Mutating a minibinder against a DUF1499 protein

A phenylalanine stands on a loop of the target, a DUF1499 domain-containing protein from an Alphaproteobacteria bacterium. To one side lie more aromatic residues and a leucine, and to the other an arginine-rich helix. A 91-residue minibinder faces this site, chiefly with its fourth helix.

Target sequence: MGLRIYFGRSAENELHPGEDVAITAFRGPVPENAFLACPPGFCAAKDTAPSPVFNIPVDRLEVYWNEIVELEPRLTPVETEPHHHGSVYIQHSALFRFPDVITVEFVTLAPDRSSLTIYSRSRYGRSDFGVNRRRVLRWLSRLQRMVGPAD

Starting binder: MSREAVRALAREYFAKVKPALRAALASSSSSSDDDELRRIVREMLQSDRSNFRSFVREVFRGGGDRREVAMFVDAQLAEVLEELEEARRRR

The predicted pose of the binder on its target:
């Protein structure tokens, strides 16, 4: 028989227990099926990738970010409780609709300098075959193109 | 199996099938149609069965299962779809 795989619909658009993560306080280790980008010195975890510093106020960075997520296919904002941390999204894979959970927290570095943390991880599996890393790096690259020369 | 070994196998297999997958998806106006996507993926896997079977075997040796194989297929599909979208944006 061919590849028979779960085709989950929208039932997975909610946070599961343990998926509410305060990114800056998260100590790691970052799982093999995850990727964490963070401005230098802002996250407790050691195994992070650098998030760029942008020469704009955080409010403007959020506008550009919202434009990216509005265009991202199969990405759904998650309704969170008031005590949850950051903005949370779930993206489903194209064919089999595997859910990945993405948490974003914006950072004000100065009135006209900002950055963000992005923690992207697969809900299931041991390996994500680089999906979370490519997603985060693609979004950061898109932000850099939209904002202009940031570094 | 180590994560590095699994990634190396995935990259090797993907390099072999990526051109055919990209061509098939670029020629389809309904690449978001589940039935069409499933057909394209099946044809890709059939075109290089021995290498795909080797990859599946190594996943199982490493304690993986059908879910992990499916995640691999989706990861390859996602990468190609992202490349096609980026090419479209630059035009």
């Amino acid at each position: 028989m061919g590849l028979r795989i779960y085709f989950g619909r929208s039932a997975e658009n909610e946070l599961h227990p343990g998926e509410d993560v305060a990114i800056t306080a998260f100590r790691g280790p970052v799982p093999e099926n995850a990727f964490l980008a963070c401005p230098p010195g802002f996250c407790a975890a050691k195994d992070t990738a650098p998030s760029p510093v942008f020469n704009i106020p955080v409010d403007r960075l959020e506008v550009y970010w919202n434009e990216i997520v509005e265009l991202e296919p199969r990405l759904t904002p998650v309704e969170t409780e008031p005590h949850h941390h950051g903005s949370v999204y779930i993206q489903h894979s194209a064919l089999f609709r595997f859910p990945d959970v993405i948490t974003v927290e914006f950072v004000t570095l100065a009135p006209d300098r900002s950055s963000l943390t992005i923690y992207s991880r697969s809900r299931y599996g041991r390996s994500d075959f680089g999906v979370n890393r490519r997603r985060v790096l693609r979004w950061l690259s898109r932000l850099q193109r939209m904002v202009g020369p940031a570094d | 199996m180590s994560r590095e070994a699994v990634r190396a196998l995935a990259r090797e297999y993907f390099a072999k099938v990526k051109p055919a997958l990209r061509a098939a998806l670029a020629s389809s106006s309904s690449s978001s149609d589940d039935d069409e996507l499933r057909r394209i993926v099946r044809e890709m896997l059939q075109s290089d069965r021995s290498n795909f079977r080797s990859f599946v075997r190594e996943v199982f040796r490493g304690g993986g299962d059908r879910r992990e194989v499916a995640m691999f297929v989706d990861a390859q599909l996602a990468e190609v779809l992202e490349e096609l979208e980026e090419a479209r944006r630059r035009r």

All structures and binding effects here are model predictions, and experiments might show otherwise. Each variant mutates the current lead, initially the starting binder, and is compared with it.

1. Q: Is the R67M, E68F, M71K variant predicted to be the better binder? A: Yes, and it becomes the current lead. Met67 keeps the old arginine's contact with target Phe98 and adds Tyr124 and Gly125. Phe68 replaces a charge with a ring against target Phe129. Lys71, like the methionine, packs on target Phe98 and Phe129, but also hydrogen-bonds to Ser122 and the Tyr124 and Ser127 backbone. These gains plausibly outweigh binder Glu86's lost salt bridge to target Arg145, though no mutation can be credited alone.

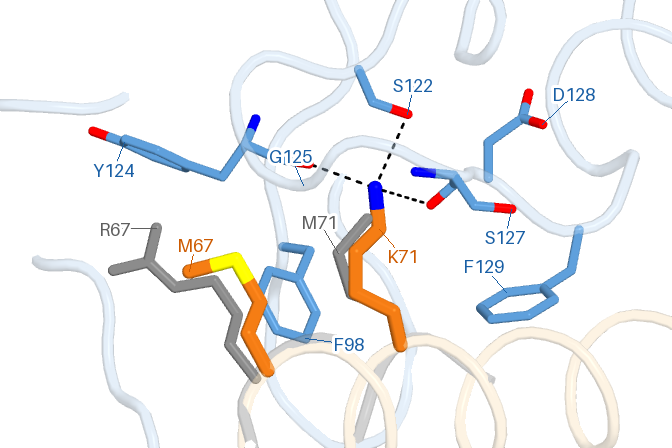
M71K and R67M near target Phe98, Ser122, Tyr124 and Phe129, with old side chains gray, new ones orange and target residues blue. Each close-up shows one of several predicted models, with close polar atoms joined by dashes; the discussion ignores those that don't recur across predictions.

2. Q: Is any binding benefit expected from E86M? A: No benefit, no harm, and the current lead stays. Neither glutamate nor methionine touches the target steadily here, which probably explains the indifference.

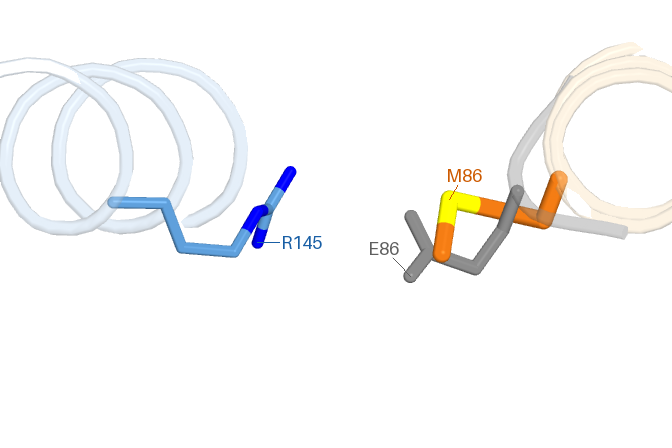
E86M with target Arg145.

3. Q: Do F52R, A75L and E79L weaken or strengthen the predicted association? A: They weaken it greatly. Previously, Phe52 touches target Met1 and Leu3, Ala75 touches Phe129, and Glu79 touches Arg134. The variant cannot be placed reliably, so its contacts are unknown. Leucine may be too large for the alanine's space.

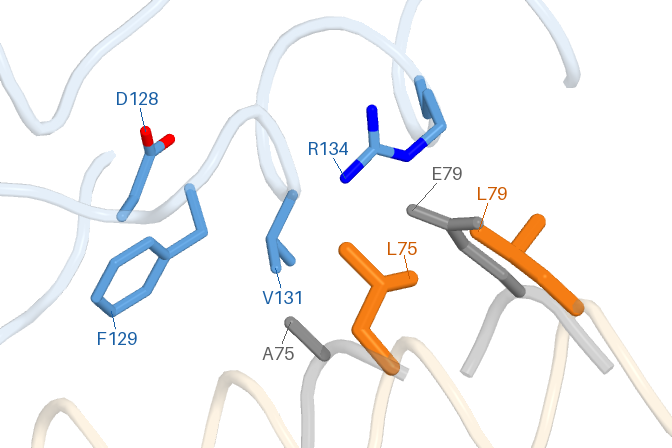
A75L and E79L near target Phe129, Val131 and Arg134.

4. Q: If only predicted improvements are kept, does R66A, K71P, D74E qualify? A: It doesn't; predicted binding falls sharply. Ala66 gives up arginine's contacts with target Gly2 and Leu3. Pro71 still meets the target's aromatic rings, but loses lysine's hydrogen bonds and may distort the helix. Glu74 preserves aspartate's bonds, making it the least likely cause.

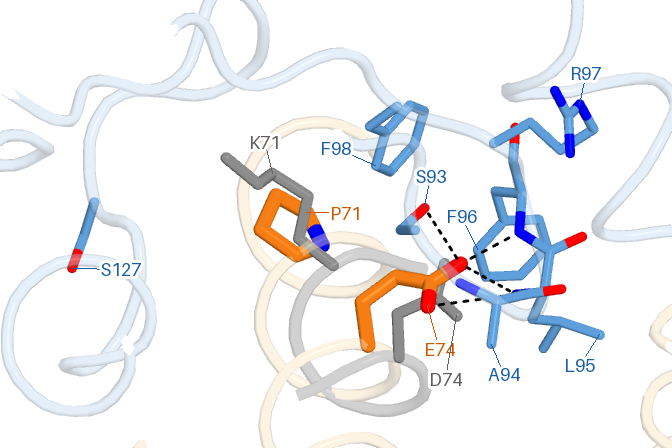
D74E and K71P near target Ser93 through Phe98 and Ser127.

5. Q: Is this binder improved by E79W? A: It appears not; predicted binding is far worse. Glu79 packs on target Arg134, whereas tryptophan only grazes it, and binder Arg7 loses target Glu32 and Phe129. The bulky ring may unsettle how the binder sits.

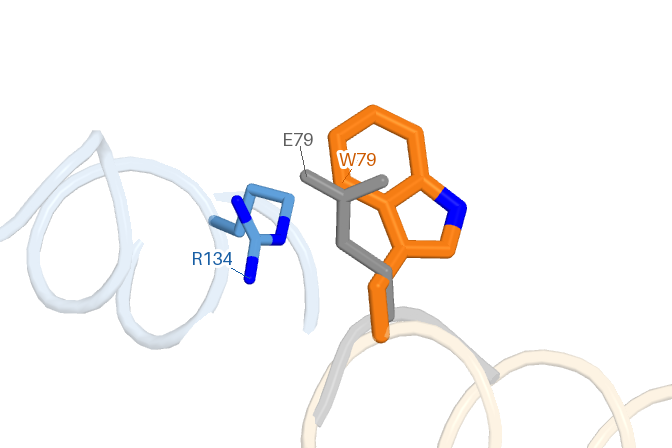
E79W beside target Arg134.

6. Q: Is the F52L, K71R, F72R variant predicted to be the better binder? A: No, far worse. Leu52 loses the contacts with target Met1 and Leu3. Arg71 keeps the bond to target Ser122 and gains a salt bridge to Asp100, but drops lysine's backbone bonds. Arg72 puts a charge where a ring met target Phe129. The binder shifts, and its Arg7 disengages. A new salt bridge evidently does not guarantee a gain.

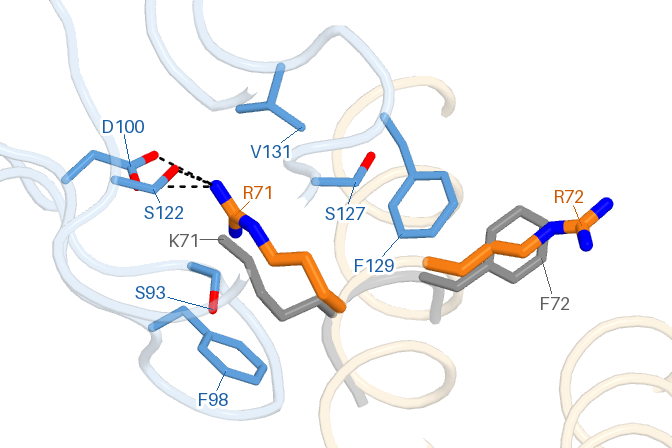
K71R and F72R near target Phe98, Asp100, Ser122 and Phe129.

7. Q: Is any binding benefit expected from E79L with E82Q? A: Neither benefit nor harm, so the current lead stays. Leu79 still packs on target Arg134 and Gln82 on Arg138, although Glu82's salt bridges to both vanish. Those bridges seem dispensable. The result also points toward F52R or A75L as the trouble in variant 3.

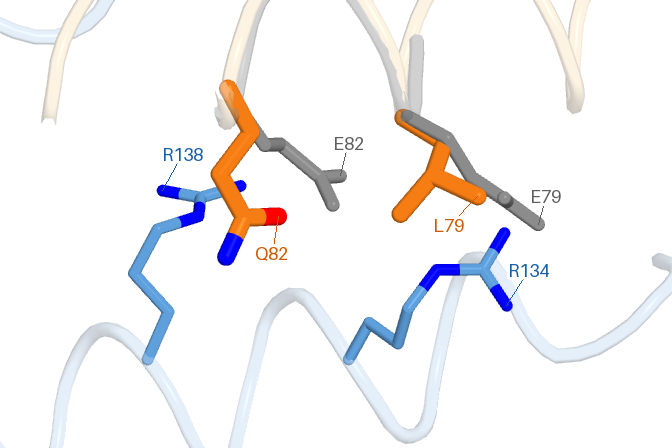
E82Q and E79L beside target Arg134 and Arg138.

8. Q: Do R38I, E82D and E85I weaken or strengthen the predicted association? A: They weaken it. Arg38 packs on target Leu95 and bonds to its backbone; isoleucine cannot make that bond and only brushes Ala94. Binder Val41 also leaves target Leu95, and binder Arg7 loses contacts. Asp82 bridges to target Arg138 but not Arg134, and Ile85 adds little. Binder Glu86 gains salt bridges to target Arg142 and Arg145, apparently without compensating.

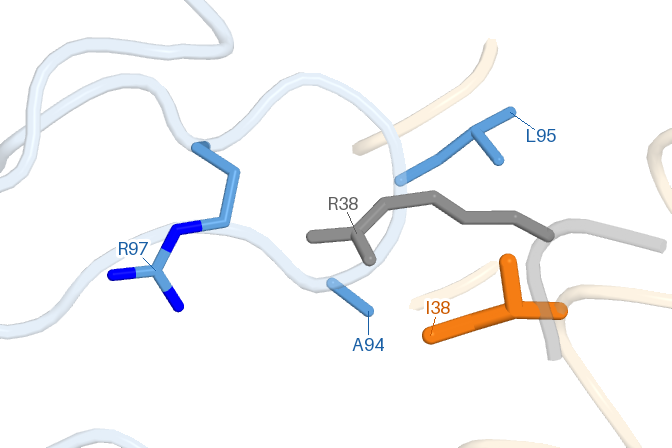
R38I near target Ala94, Leu95 and Arg97.

9. Q: Does G64E with D65S qualify as a predicted improvement? A: It qualifies; predicted binding goes up, and this becomes the current lead. Neither loop position touches the target steadily before or after, so the contacts leave the gain unexplained.

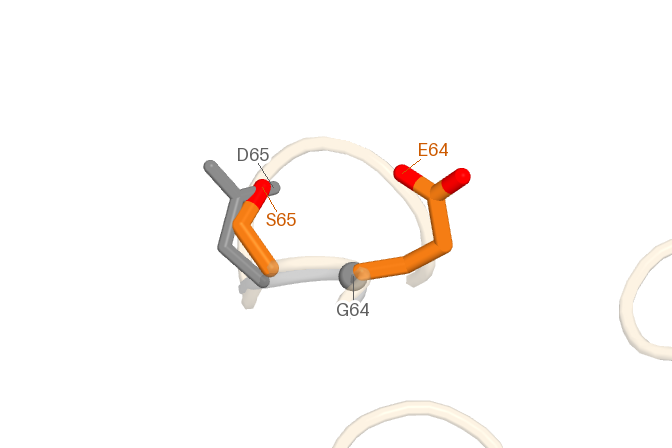
G64E and D65S, with no target residue close enough to draw.

10. Q: Is this binder improved by R66E and K71E? A: It appears not; predicted binding worsens drastically, and no reliable complex emerges. In the current lead, Arg66 touches target Leu3, while Lys71 bonds to target Ser122 and the Tyr124 backbone. Glutamate cannot donate those bonds and may be repelled by target Asp100, though either charge reversal could contribute.

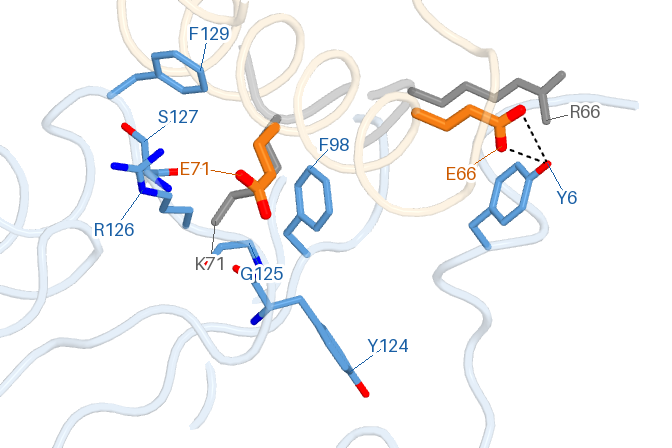
K71E and R66E near target Tyr6, Phe98, Tyr124 and Phe129.

11. Q: Is the F68Y, F72V variant predicted to be the better binder? A: No, predicted worse. Both positions still touch target Phe129, but tyrosine adds a polar hydroxyl and valine offers less surface, so the fit may be poorer. Elsewhere, binder Arg7, Asp34 and Arg38 lose polar links to target Ser127, Arg74 and Ala94, respectively.

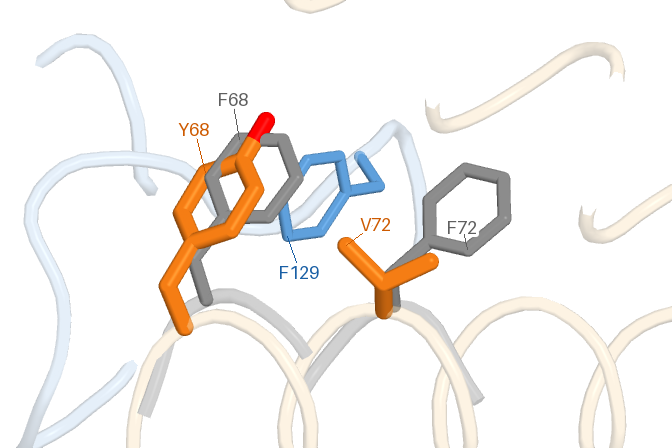
F68Y and F72V beside target Phe129.

12. Q: Is any binding benefit expected from M44V with E82D? A: None, nor any harm, and the current lead stays. Position 44 has no steady target contact either way. The shorter Asp82 keeps target Arg138 and loses Arg134. Binder Leu37 and Leu77 gain packing around target Ala94, perhaps offsetting contacts lost by binder Asp34 and Arg38.

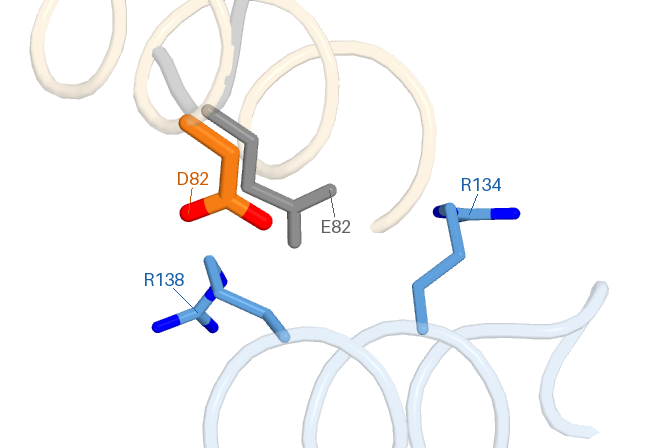
E82D beside target Arg134 and Arg138.

13. Q: Do D74E and E82D weaken or strengthen the predicted association? A: They do neither, so neither is kept. Glu74 retains aspartate's hydrogen bonds to target Ser93 and the Leu95 and Phe96 backbone, adding the Ala94 backbone and contact with Phe98. Asp82 again bridges only to target Arg138. Either acid appears to suit position 74, so variant 4's loss more likely comes from R66A or K71P.

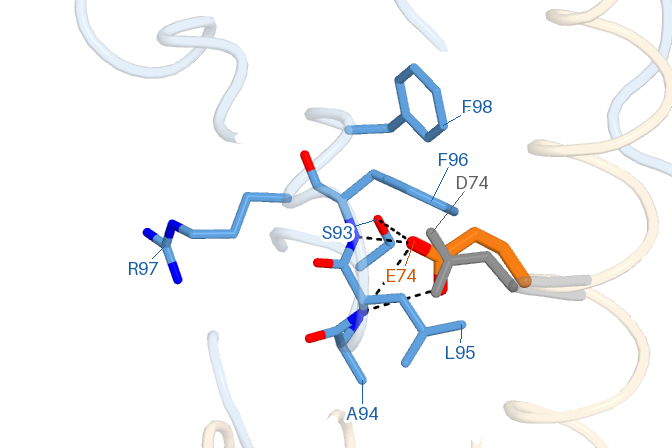
D74E beside target Ser93 through Phe98.

14. Q: Does M67S with L77H qualify as a predicted improvement? A: It doesn't; predicted binding drops steeply. Met67 lies against target Phe98 and Tyr124, but serine scarcely reaches Phe98. His77, like the leucine, only skims target Leu95. Binder Arg3, Arg38 and Arg66 also lose contacts. Reduced nonpolar cover over the target's rings is a plausible cause.

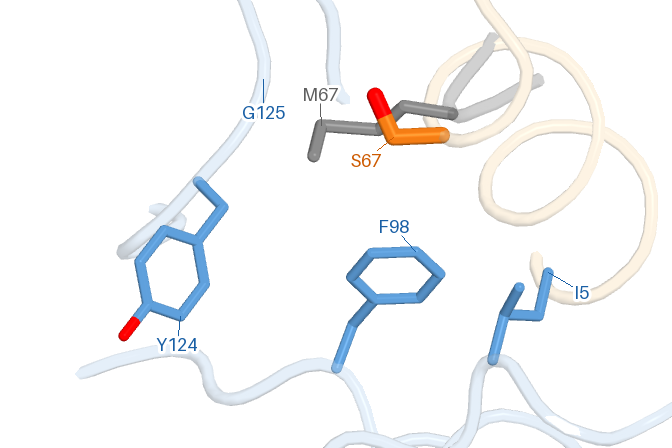
M67S near target Ile5, Phe98, Tyr124 and Gly125.

15. Q: Is this binder improved by A70D, F72Y and A75G? A: It appears not; predicted binding is much worse. Asp70 puts a charge against target Phe96 and Phe98, where alanine's methyl group sat. Tyr72 and Gly75 both lose target Phe129, and Gly75 also loses alanine's backbone bond to Arg134. Any of these could be costly.

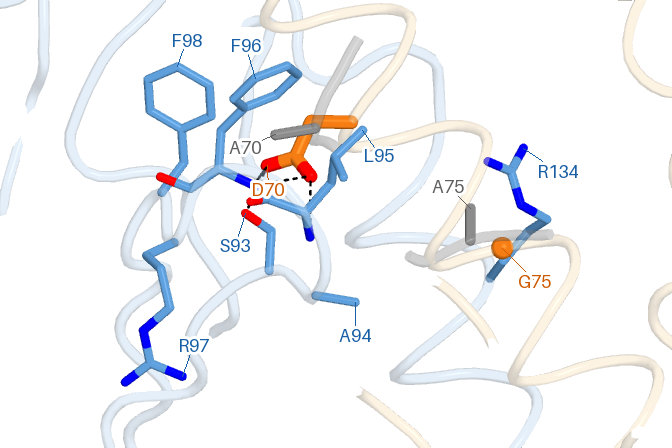
A70D and A75G near target Phe96, Phe98 and Arg134, with the old binder laid onto the new pose.

16. Q: Is the V41L variant predicted to be the better binder? A: No, predicted worse. Both side chains pack on target Leu95, while binder Arg66 trades target Leu3 for Met1. Leucine may crowd the spot, but the contacts offer no clear explanation.

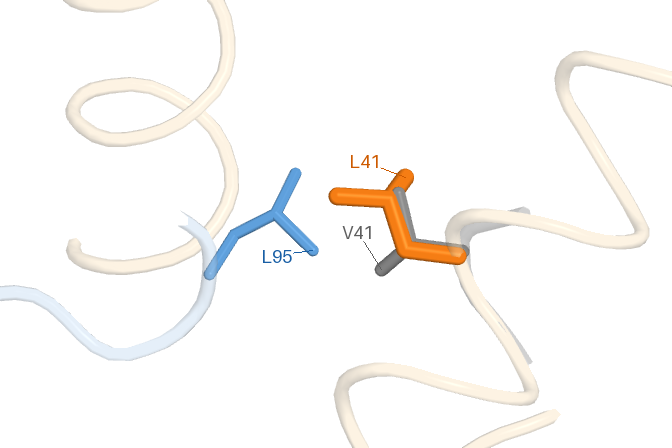
V41L beside target Leu95.

17. Q: Is any binding benefit expected from V73L? A: Yes, a predicted benefit, and this becomes the current lead. Leu73 actually touches target Leu95 less than valine does. However, binder Leu77 now packs on that leucine, and binder Asp74 gains a bond to the target's Ala94 backbone while losing packing on Phe96. The benefit may come indirectly, through these neighbors.

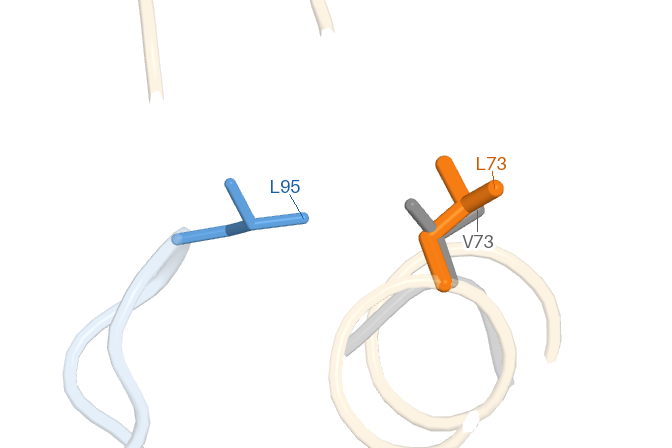
V73L beside target Leu95.

18. Q: Does A75P weaken or strengthen the predicted association? A: It weakens it severely, leaving no trustworthy placement. Ala75 rests on target Phe129, and its backbone bonds to Arg134. Proline lacks the amide hydrogen that a helix needs and probably distorts this stretch.

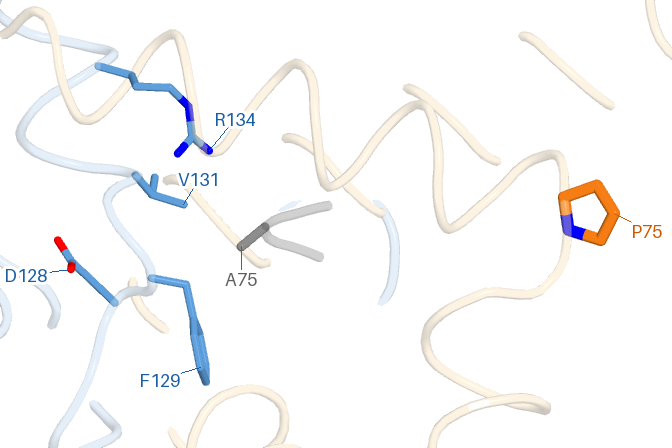
A75P near target Phe129, Val131 and Arg134, with the variant laid onto the earlier design's pose.

The best design overall is variant 17, carrying G64E, D65S, R67M, E68F, M71K and V73L. It is predicted to bind far better than the starting binder, with a confidently modelled interface. Here Glu64 forms a salt bridge with target Arg126, a possible clue to variant 9's gain.

Final binder: MSREAVRALAREYFAKVKPALRAALASSSSSSDDDELRRIVREMLQSDRSNFRSFVREVFRGGESRMFVAKFLDAQLAEVLEELEEARRRR

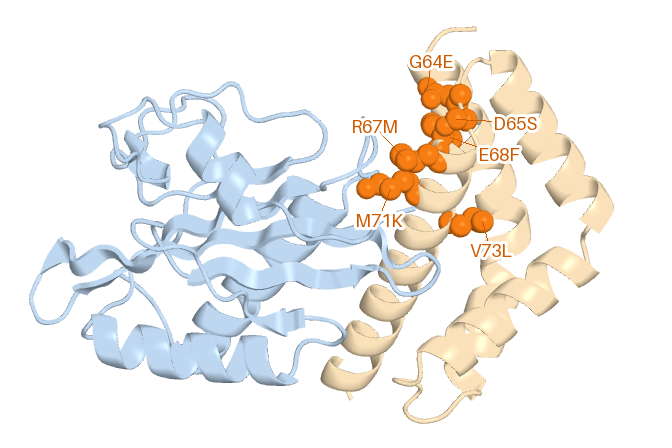
The final complex, with the target pale blue, the binder pale orange and side chains that differ from the start as orange spheres.

What does this target want? The predictions favor nonpolar cover for its rings: binder Phe68, Phe72 and a small Ala75 around target Phe129, with Met67 and Ala70 against Phe98. They favor lysine at binder position 71, hydrogen-bonding to target Ser122 and the Tyr124 backbone, and an acid at 74, bonding to Ser93 and the backbone that follows. Around target Leu95, they favor binder Arg38, Val41, Leu73 and Leu77. Several of these preferences rest on combined mutations and remain tentative.

Salt bridges to the target's arginine-rich helix appear to matter less, since binder positions 82 and 86 tolerate neutral residues. The clearest things to avoid, on these predictions, are proline at 75, tryptophan at 79 and leucine at 41. The combined mutations also argue against replacing Lys71 or putting charged or small polar side chains at 67, 70 and 72, where the binder meets the target's rings.